Interviewer: Which surface of the target, thioredoxin-dependent peroxiredoxin, does this minibinder cover?

The target sequence is: MLKKTQDFSLKDKEGKKYSLKNFTSDFIVLYFYPKDDTPGCTIEAQEFTQDLDKFEGLNTIIIGISGGNKETKSKFCNKYNLKVLLLSDPDFLISKKYGVYGEKSFLGKKFMGIKRTTFILDKNRDIIKTYENVKPAGHSEEVLEFIKSKD

The starting binder is: SLFTKEDRKEIRKLIKKLKKAESEKEMKEAAEKLKKKFKEYDEKLENEEEAGKMSEEERKAYEELRLEAVKEYYKLQ

Here is the predicted structure of the unmutated complex.
């Protein structure tokens, strides 16, 4: 079980690089989602966007990570007016380090991808909560309630 | 015949719904119907007598549709 985070340097929709050390928040919600502009990933990002003011009130930053690049992130964010910080992991190196890139299946056929997973990090950037096999709808509120319980 | 033209048409309709899905609900509904259809046929094919009712051409078509469904599902993952 991953207890401590792995730092990274990943680019947002504009090509700006971010690392965990860029943030001084009490909490970070670091979520991994399979692919830009897909139905589940859209709901997840939209609900986090709708709750951003509430997370800010809890001194919490939301970061989403998936494959793709700045162009796919820019199109995704613009299409759905997403306000959450989305970072590109085009070679899935960071997703692999977090143990969330692996084998998936449909109809008995296998393929590789990101397994929808959310980590909650504390001020020391230790992982204090992991959500595996996340169901997109309602997840933002689920995370929000957990962080409230730590305040 | 175990895998008729009408059976293939039904699966193609479900694959089209998956490809055109605009919501998580639509995607999940199409995916679950595809899972059910392929499970039904896979179970029938485990029976030697039933498996004999599917021609080589029908078996090839069946697997081609499975791969097409997987391809469309993968695009949404």
């Amino acid at each position: 079980m991953l207890k401590k985070t792995q730092d990274f340097s990943l680019k947002d929709k504009e090509g700006k690089k971010y690392s965990l050390k860029n943030f001084t928040s009490d909490f970070i919600v670091l979520y991994f989602y399979p692919k830009d502009d897909t139905p589940g990933c859209t709901i997840e990002a939209q609900e986090f966007t709708q709750d951003l003011d509430k997370f800010e009130g809890l001194n919490t930053i939301i970061i989403g990570i998936s494959g793709g690049n700045k162009e796919t992130k820019s199109k995704f964010c613009n299409k759905y007016n997403l306000k959450v910080l989305l970072l590109s992991d085009p070679d899935f190196l960071i997703s692999k380090k977090y143990g969330v890139y692996g084998e998936k299946s449909f109809l008995g056929k296998k393929f590789m991808g990101i397994k929808r997973t959310t980590f909650i990090l504390d001020k020391n950037r230790d992982i204090i909560k992991t959500y595996e096999n996340v169901k997109p709808a309602g997840h933002s509120e689920e995370v929000l309630e957990f962080i409230k319980s730590k305040d | 015949s175990l895998f008729t033209k009408e059976d293939r048409k039904e699966i193609r309709k479900l694959i089209k719904k998956l490809k055109k899905a605009e919501s998580e609900k639509e995607m999940k509904e199409a995916a679950e119907k595809l899972k059910k259809k392929f499970k039904e046929y896979d179970e029938k094919l485990e029976n030697e007598e039933e498996a004999g009712k599917m021609s080589e051409e029908e078996r090839k078509a069946y697997e081609e549709l499975r791969l097409e469904a997987v391809k469309e599902y993968y695009k949404l993952q």

Designer: It covers a largely nonpolar stretch formed by target F106, L107, K109 and F111, and reaches target K35, P39, G40 and P136. The binder's second and fourth helices supply most of the contact. All structures and binding effects here are computed, not measured.

Interviewer: The first mutant combines R66T and V70G in the fourth helix. Both original residues touch target L107 and K109; R66 also hydrogen-bonds to the L107 backbone, and V70 meets target F106. Briefly, what happens to binding?

Designer: It is predicted to suffer badly, and the binder has no reliable placement. Shortening both side chains probably strips away packing, and glycine may loosen the helix.

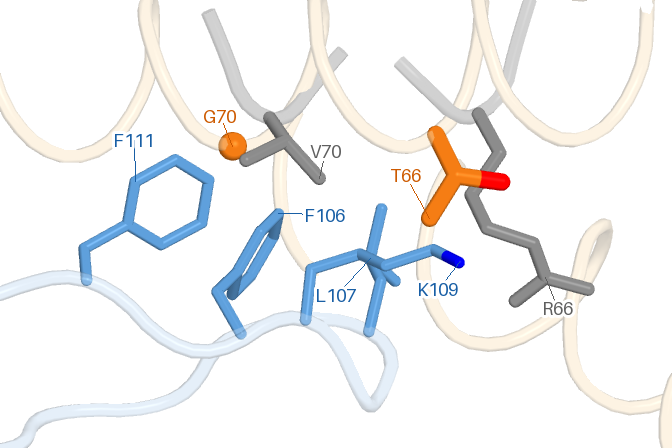
R66T and V70G beside target F106, L107, K109 and F111, with old side chains gray, new ones orange and target residues blue. These views use one predicted model apiece and draw its polar contacts as dashes; the discussion ignores those that don't recur across predictions.

Interviewer: Should K35R with V70D be avoided? Binder K35, in the second helix, shares target F106 and L107 with V70.

Designer: Yes, predicted binding drops steeply, again without a trustworthy pose. A carboxylate against those nonpolar residues is a plausible cause, though this pair cannot separate the changes.

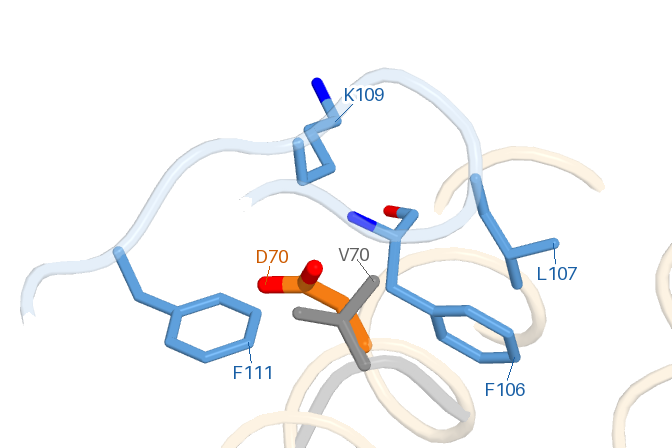
V70D laid onto the parent's pose, with target F106, L107, K109 and F111.

Interviewer: Binder E24, in the second helix, lies against target P39, G40 and P136. How does E24Y stack up against the parent sequence?

Designer: Ahead of it in predicted binding, so it becomes the parent sequence. The tyrosine rests on target G40 and P136. Proline rings and exposed glycine backbone likely suit a broad aromatic face better than a charged group.

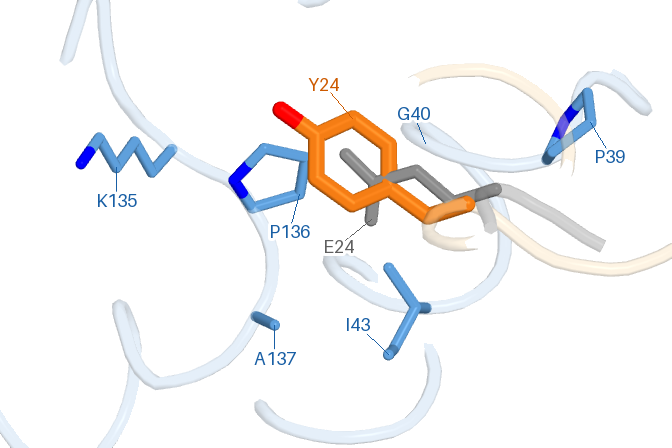
E24Y with target P39, G40, I43, P136 and A137.

Interviewer: Binder S23, in the adjoining loop, only grazes target P39. What does S23T do to binding?

Designer: Essentially nothing in the prediction, so the parent stays. Threonine remains at the fringe of target P39, and binder Y24 picks up target I43 without evident benefit.

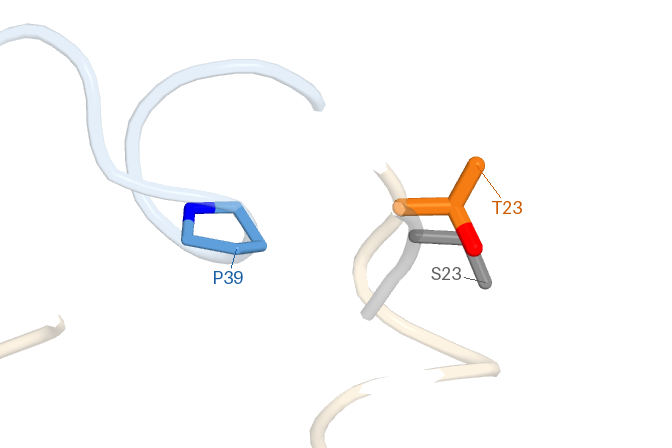
S23T beside target P39.

Interviewer: Next come Y41F and Y74K. Binder Y41, in the second helix, has no lasting target contact. Y74, in the fourth, touches target F111 and makes a backbone hydrogen bond to target K35. Should this pair be avoided?

Designer: No, it boosts predicted binding, and both changes carry forward. F41 stays off the interface, while K74 keeps the same contacts, presumably laying its hydrocarbon stem against target F111. The contacts don't explain the gain, and neither change can take sole credit.

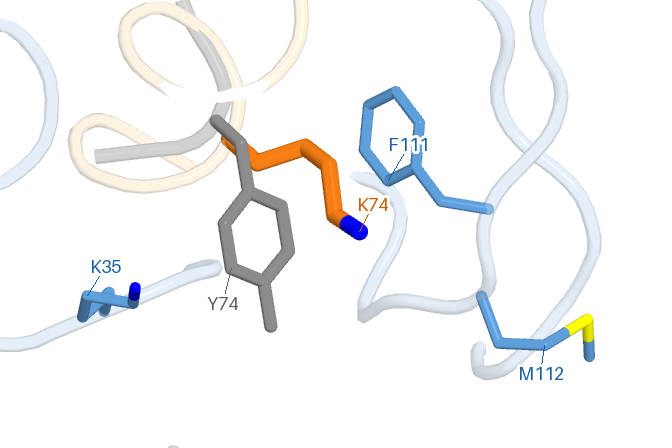
Y74K with target K35, F111 and M112.

Interviewer: Binder E6, in the first helix, makes no regular contact with the target. How does E6K compare with the parent sequence?

Designer: Roughly level in modelled binding, and it isn't kept. Lysine doesn't engage the target either, which is probably why the charge reversal is tolerated.

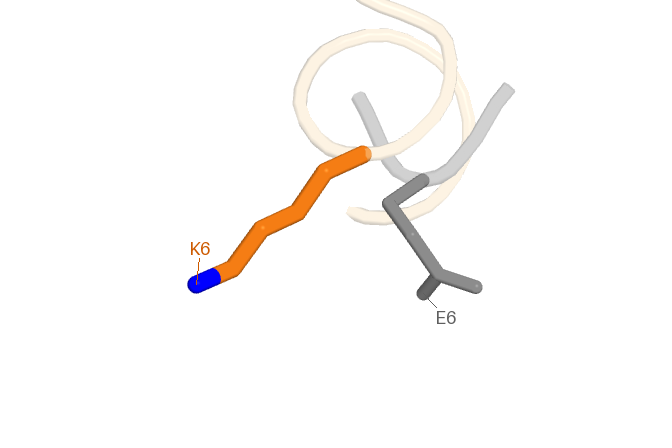
E6K, with no target residue near enough to draw.

Interviewer: What is the effect of R66E, replacing the arginine that lies along target L107 and K109 and bonds to the L107 backbone?

Designer: It impairs predicted binding. Glutamate still touches both residues and forms a salt bridge with target K109, but the backbone bond disappears. Binder L67 also loses target K109, and Q77 loses its backbone bond to target K35. Glutamate cannot donate a hydrogen bond as arginine does, and the salt bridge apparently fails to compensate.

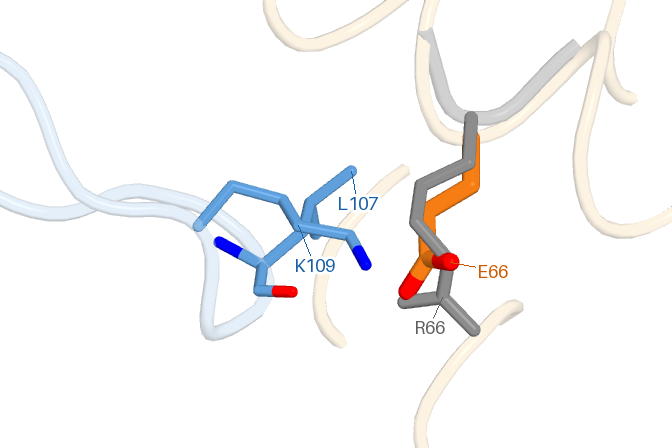
R66E with target L107 and K109.

Interviewer: Is S23Q with K35R one to avoid? Binder S23 skims target P39, and binder K35 rests against target F106 and L107.

Designer: Yes, computed binding falls sharply. The binder shifts, with Q23 still marginal and R35 retaining only target F106. Binder Y24 loses a contact it has in the parent with target P39, L34 loses target F106, and K74 loses its bond to target K35. That widespread disturbance likely accounts for the drop.

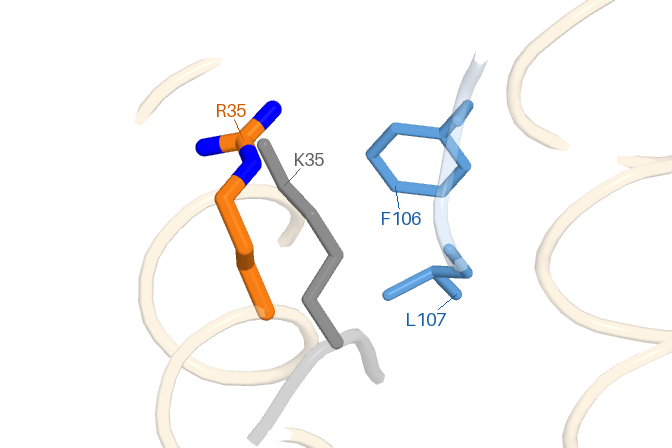
Binder K35R with target F106 and L107.

Interviewer: At the binder's tail, K75 brushes target K35 and T38. Q77 touches target F111 and hydrogen-bonds to target K104 and, through backbone, to target K35. Where does K75Q with Q77K stand against the parent?

Designer: Far behind in predicted binding. Q75 stays peripheral, K77 merely skirts target P34, K35 and K104, and binder K74 loses its backbone bond. A positive charge near those target lysines may be repelled, although K75Q could contribute too.

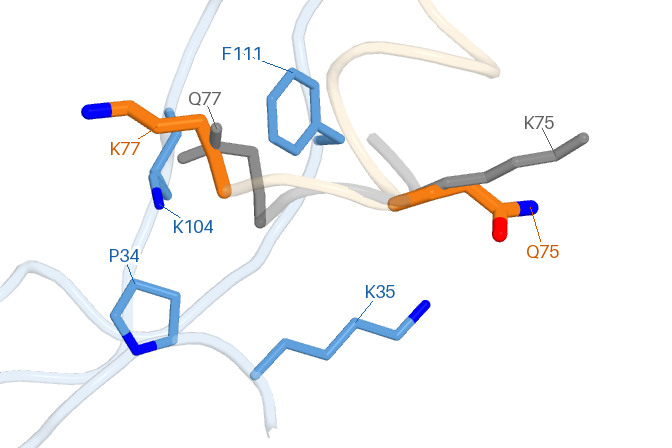
Q77K and K75Q with target P34, K35, K104 and F111.

Interviewer: Suppose that same glutamine changes through Q77E, together with S23T at the edge of target P39. Any effect on binding?

Designer: None to speak of is predicted, so the parent stands. T23 remains marginal, while E77 trades the glutamine's contacts for a salt bridge with target K104. The exchange seems about even.

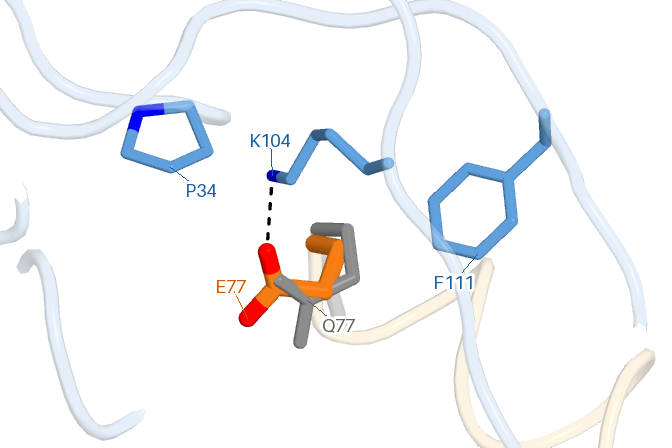
Q77E with target P34, K104 and F111.

Interviewer: Should binder K35R alone be avoided, given that the lysine lies across target F106 and L107?

Designer: Not necessarily; it's predicted to be neutral, and isn't adopted. Arginine keeps both contacts, probably because it also has a long stem. That points to S23Q, or the combination, in their joint loss, and adds suspicion to V70D in the earlier pair.

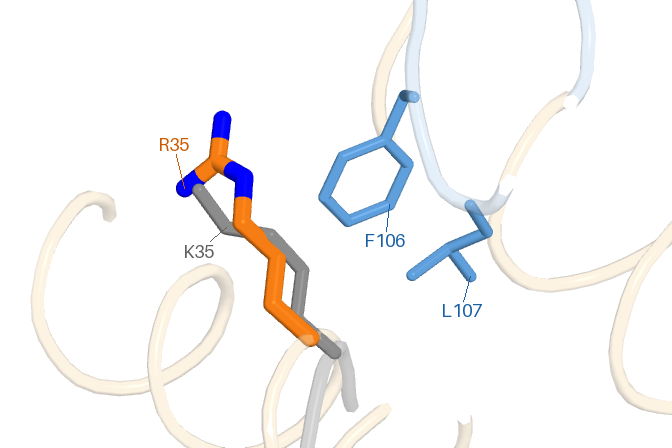
Binder K35R beside target F106 and L107.

Interviewer: In the second helix, M27 hardly reaches target P39, and K28 has no persistent target partner. How does M27F with K28R stack up?

Designer: Ahead in predicted binding, and both join the parent sequence. F27 settles against target P39, while R28 stays uninvolved. Binder Y24 gains target A137, though Q77 loses target F111 and its bond to target K35. An aromatic ring against proline is a plausible reason, but M27F isn't tested alone.

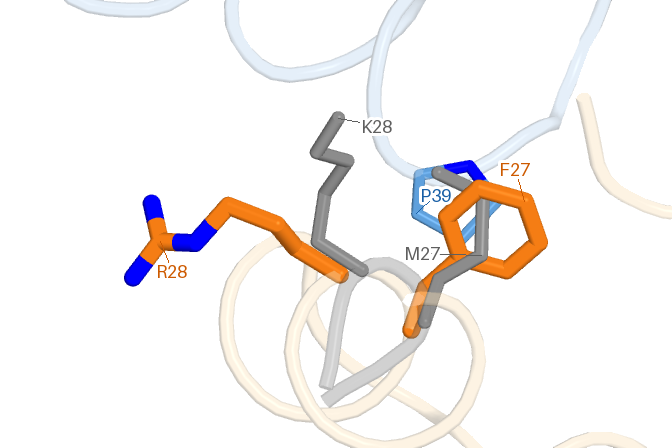
M27F and K28R with target P39.

Interviewer: Binder Y24 now spans target P39, G40, I43, P136 and A137, while A31, on the same helix, meets target F106. Briefly, Y24V with A31Q and binding?

Designer: They impair it severely in the prediction. V24 reaches only target P39 and I43, and binder F27 loses P39. Q31 still touches target F106. Valine seems too small to cover the patch, though the bulkier glutamine may also cost something.

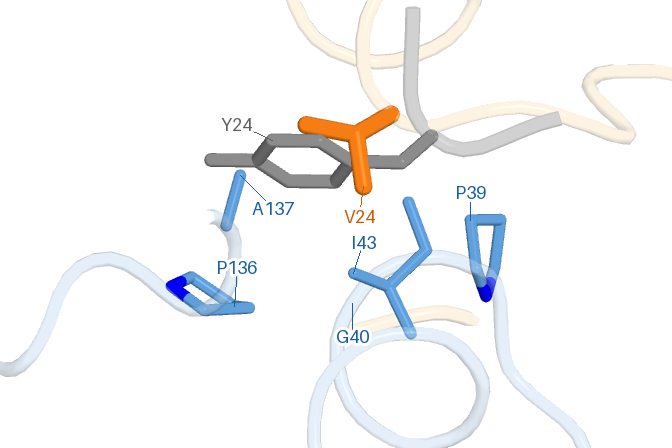
Y24V with target P39, G40, I43, P136 and A137.

Interviewer: In this parent, S23 still only brushes target P39. Is there reason to avoid S23T here?

Designer: Not particularly; computed binding is about the same, and serine stays. Threonine's extra methyl group apparently finds little to touch, even with F27 present.

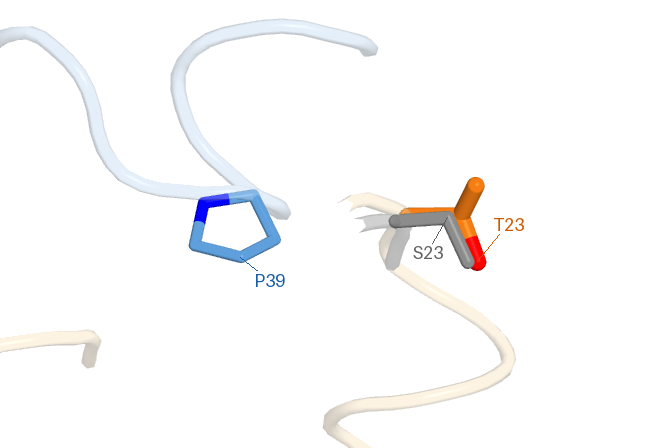
S23T next to target P39.

Interviewer: How does Y24N compare, replacing the ring that stretches from target P39 across to P136 and A137?

Designer: It is far behind the parent in predicted binding. Like valine, asparagine retains target P39 and I43 but gives up G40, P136 and A137. With no accompanying change, this supports the idea that the ring's reach matters.

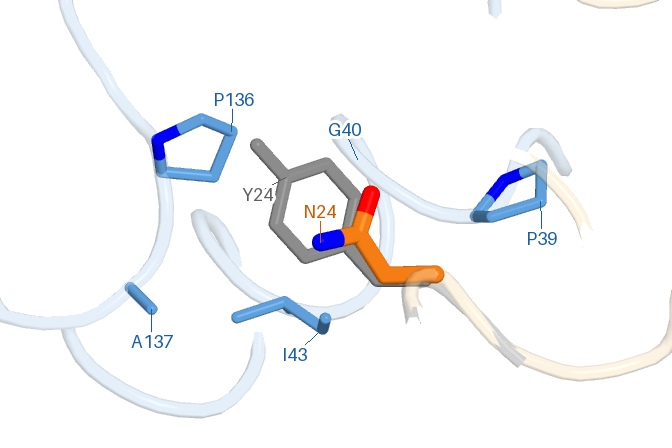
Y24N with target P39, G40, I43, P136 and A137.

Interviewer: Binder F38, in the second helix, leans on target L107, and V70 sits among target F106, L107 and K109. What do F38K and V70N do together?

Designer: They weaken predicted binding. K38 still touches target L107, while N70 touches target K109 and hydrogen-bonds to the F106 and K109 backbone. Binder K35 loses target L107 as L34 gains it, and Q77 gains target P34 and F111. The new contacts seemingly don't repay the lost nonpolar fit, though either change could be responsible.

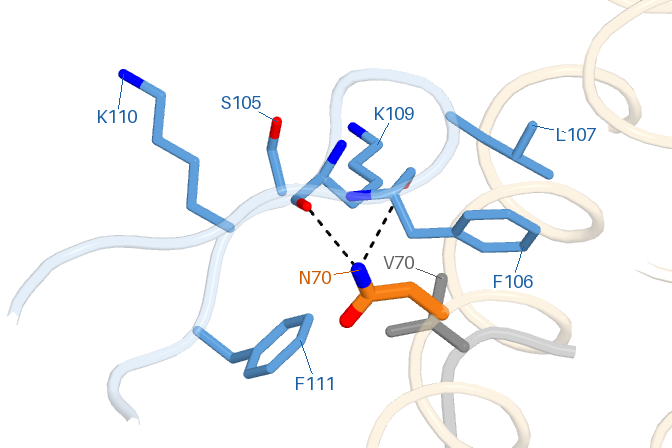
V70N with target F106, L107, K109 and F111.

Interviewer: Binder L34, also in the second helix, sits against target F106. Should L34E be avoided?

Designer: Yes, expected binding drops a long way. Glutamate makes only glancing contact with target F106 and L107. It likely removes hydrophobic packing while putting a charge where water has poor access.

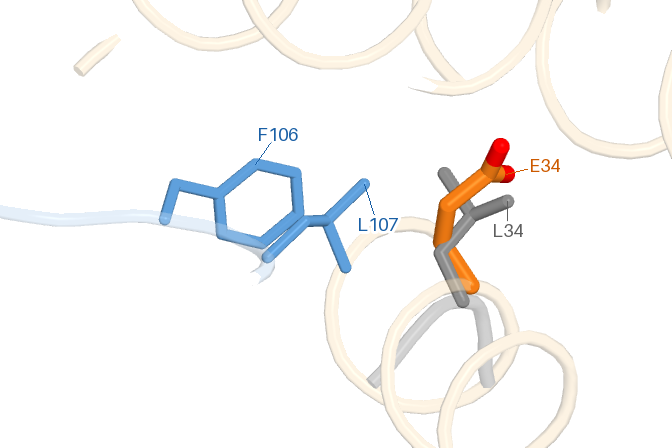
L34E with target F106 and L107.

Interviewer: Binder E22, in a loop, has no consistent target contact, and L76, in the fourth helix, touches target P39. How does E22K with L76Q measure up?

Designer: Roughly level in predicted binding, so neither is kept. K22 stays clear, Q76 only skims target T38 and P39, and binder Q77 regains target F111. The leucine's contact may be dispensable, or its loss offset.

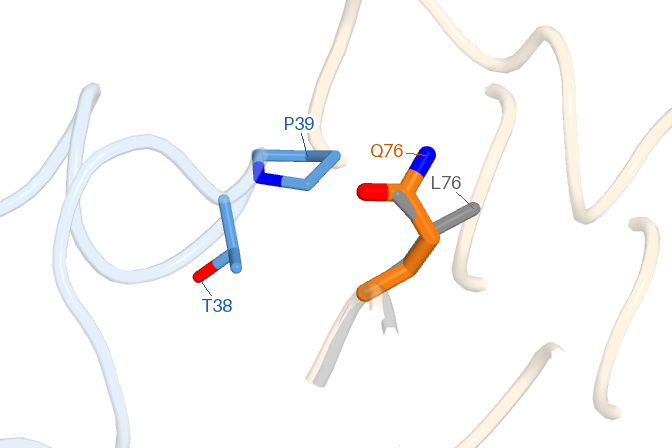
L76Q with target T38 and P39.

Interviewer: And what happens when L76Q accompanies S23T, changing both the leucine against target P39 and the serine at its edge?

Designer: Predicted binding hardly moves, and the parent stays. Here Q76 does rest on target P39, T23 remains marginal, and binder Q77 again reaches target F111. Position 76 appears to tolerate a polar side chain.

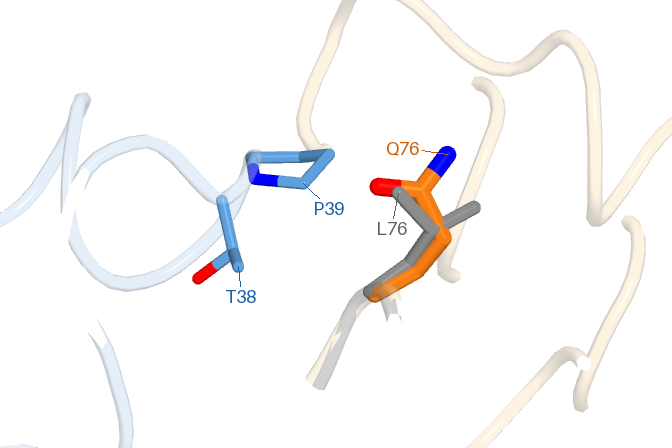
L76Q beside target T38 and P39.

Interviewer: Which design comes out best overall?

Designer: The one carrying E24Y, M27F, K28R, Y41F and Y74K. It is predicted to bind far better than the start, with a confidently modelled interface.

Its sequence is: SLFTKEDRKEIRKLIKKLKKAESYKEFREAAEKLKKKFKEFDEKLENEEEAGKMSEEERKAYEELRLEAVKEYKKLQ

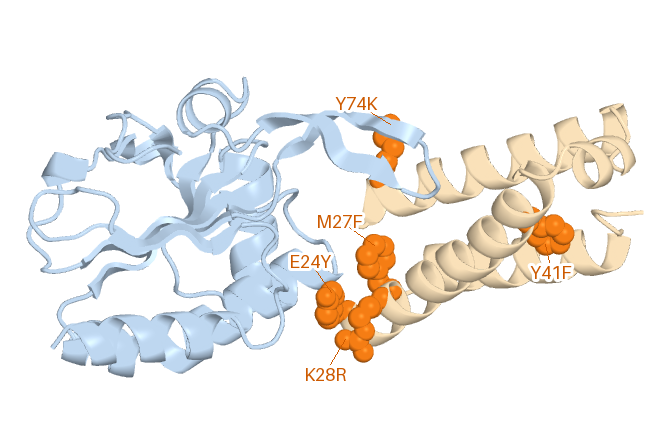
The final complex, with the target pale blue, the binder pale orange and side chains that differ from the start as orange spheres.

Interviewer: So what does this target want from a binder?

Designer: The predictions favor covering two largely nonpolar patches. Around target P39, G40, I43, P136 and A137, they favor a broad aromatic side chain at binder position 24, possibly helped by phenylalanine at 27. Around target F106 and L107, they favor hydrophobic residues, most clearly binder L34, with V70 and F38 supported only by paired changes. Binder A31 and Y73 also line that patch, and position 35 accepts lysine or arginine.

At the rim, they favor arginine at binder 66, bonding to the target L107 backbone, while binder E63 and L67 engage target K109. Lysine serves at 74, and glutamine or glutamate at 77 can partner target K104. They argue against short side chains at 24 and negative charge at 34 or 66. Less certainly, because the evidence comes from pairs, they also disfavor glycine or polar residues at 70, glutamine at 23 and lysine at 77.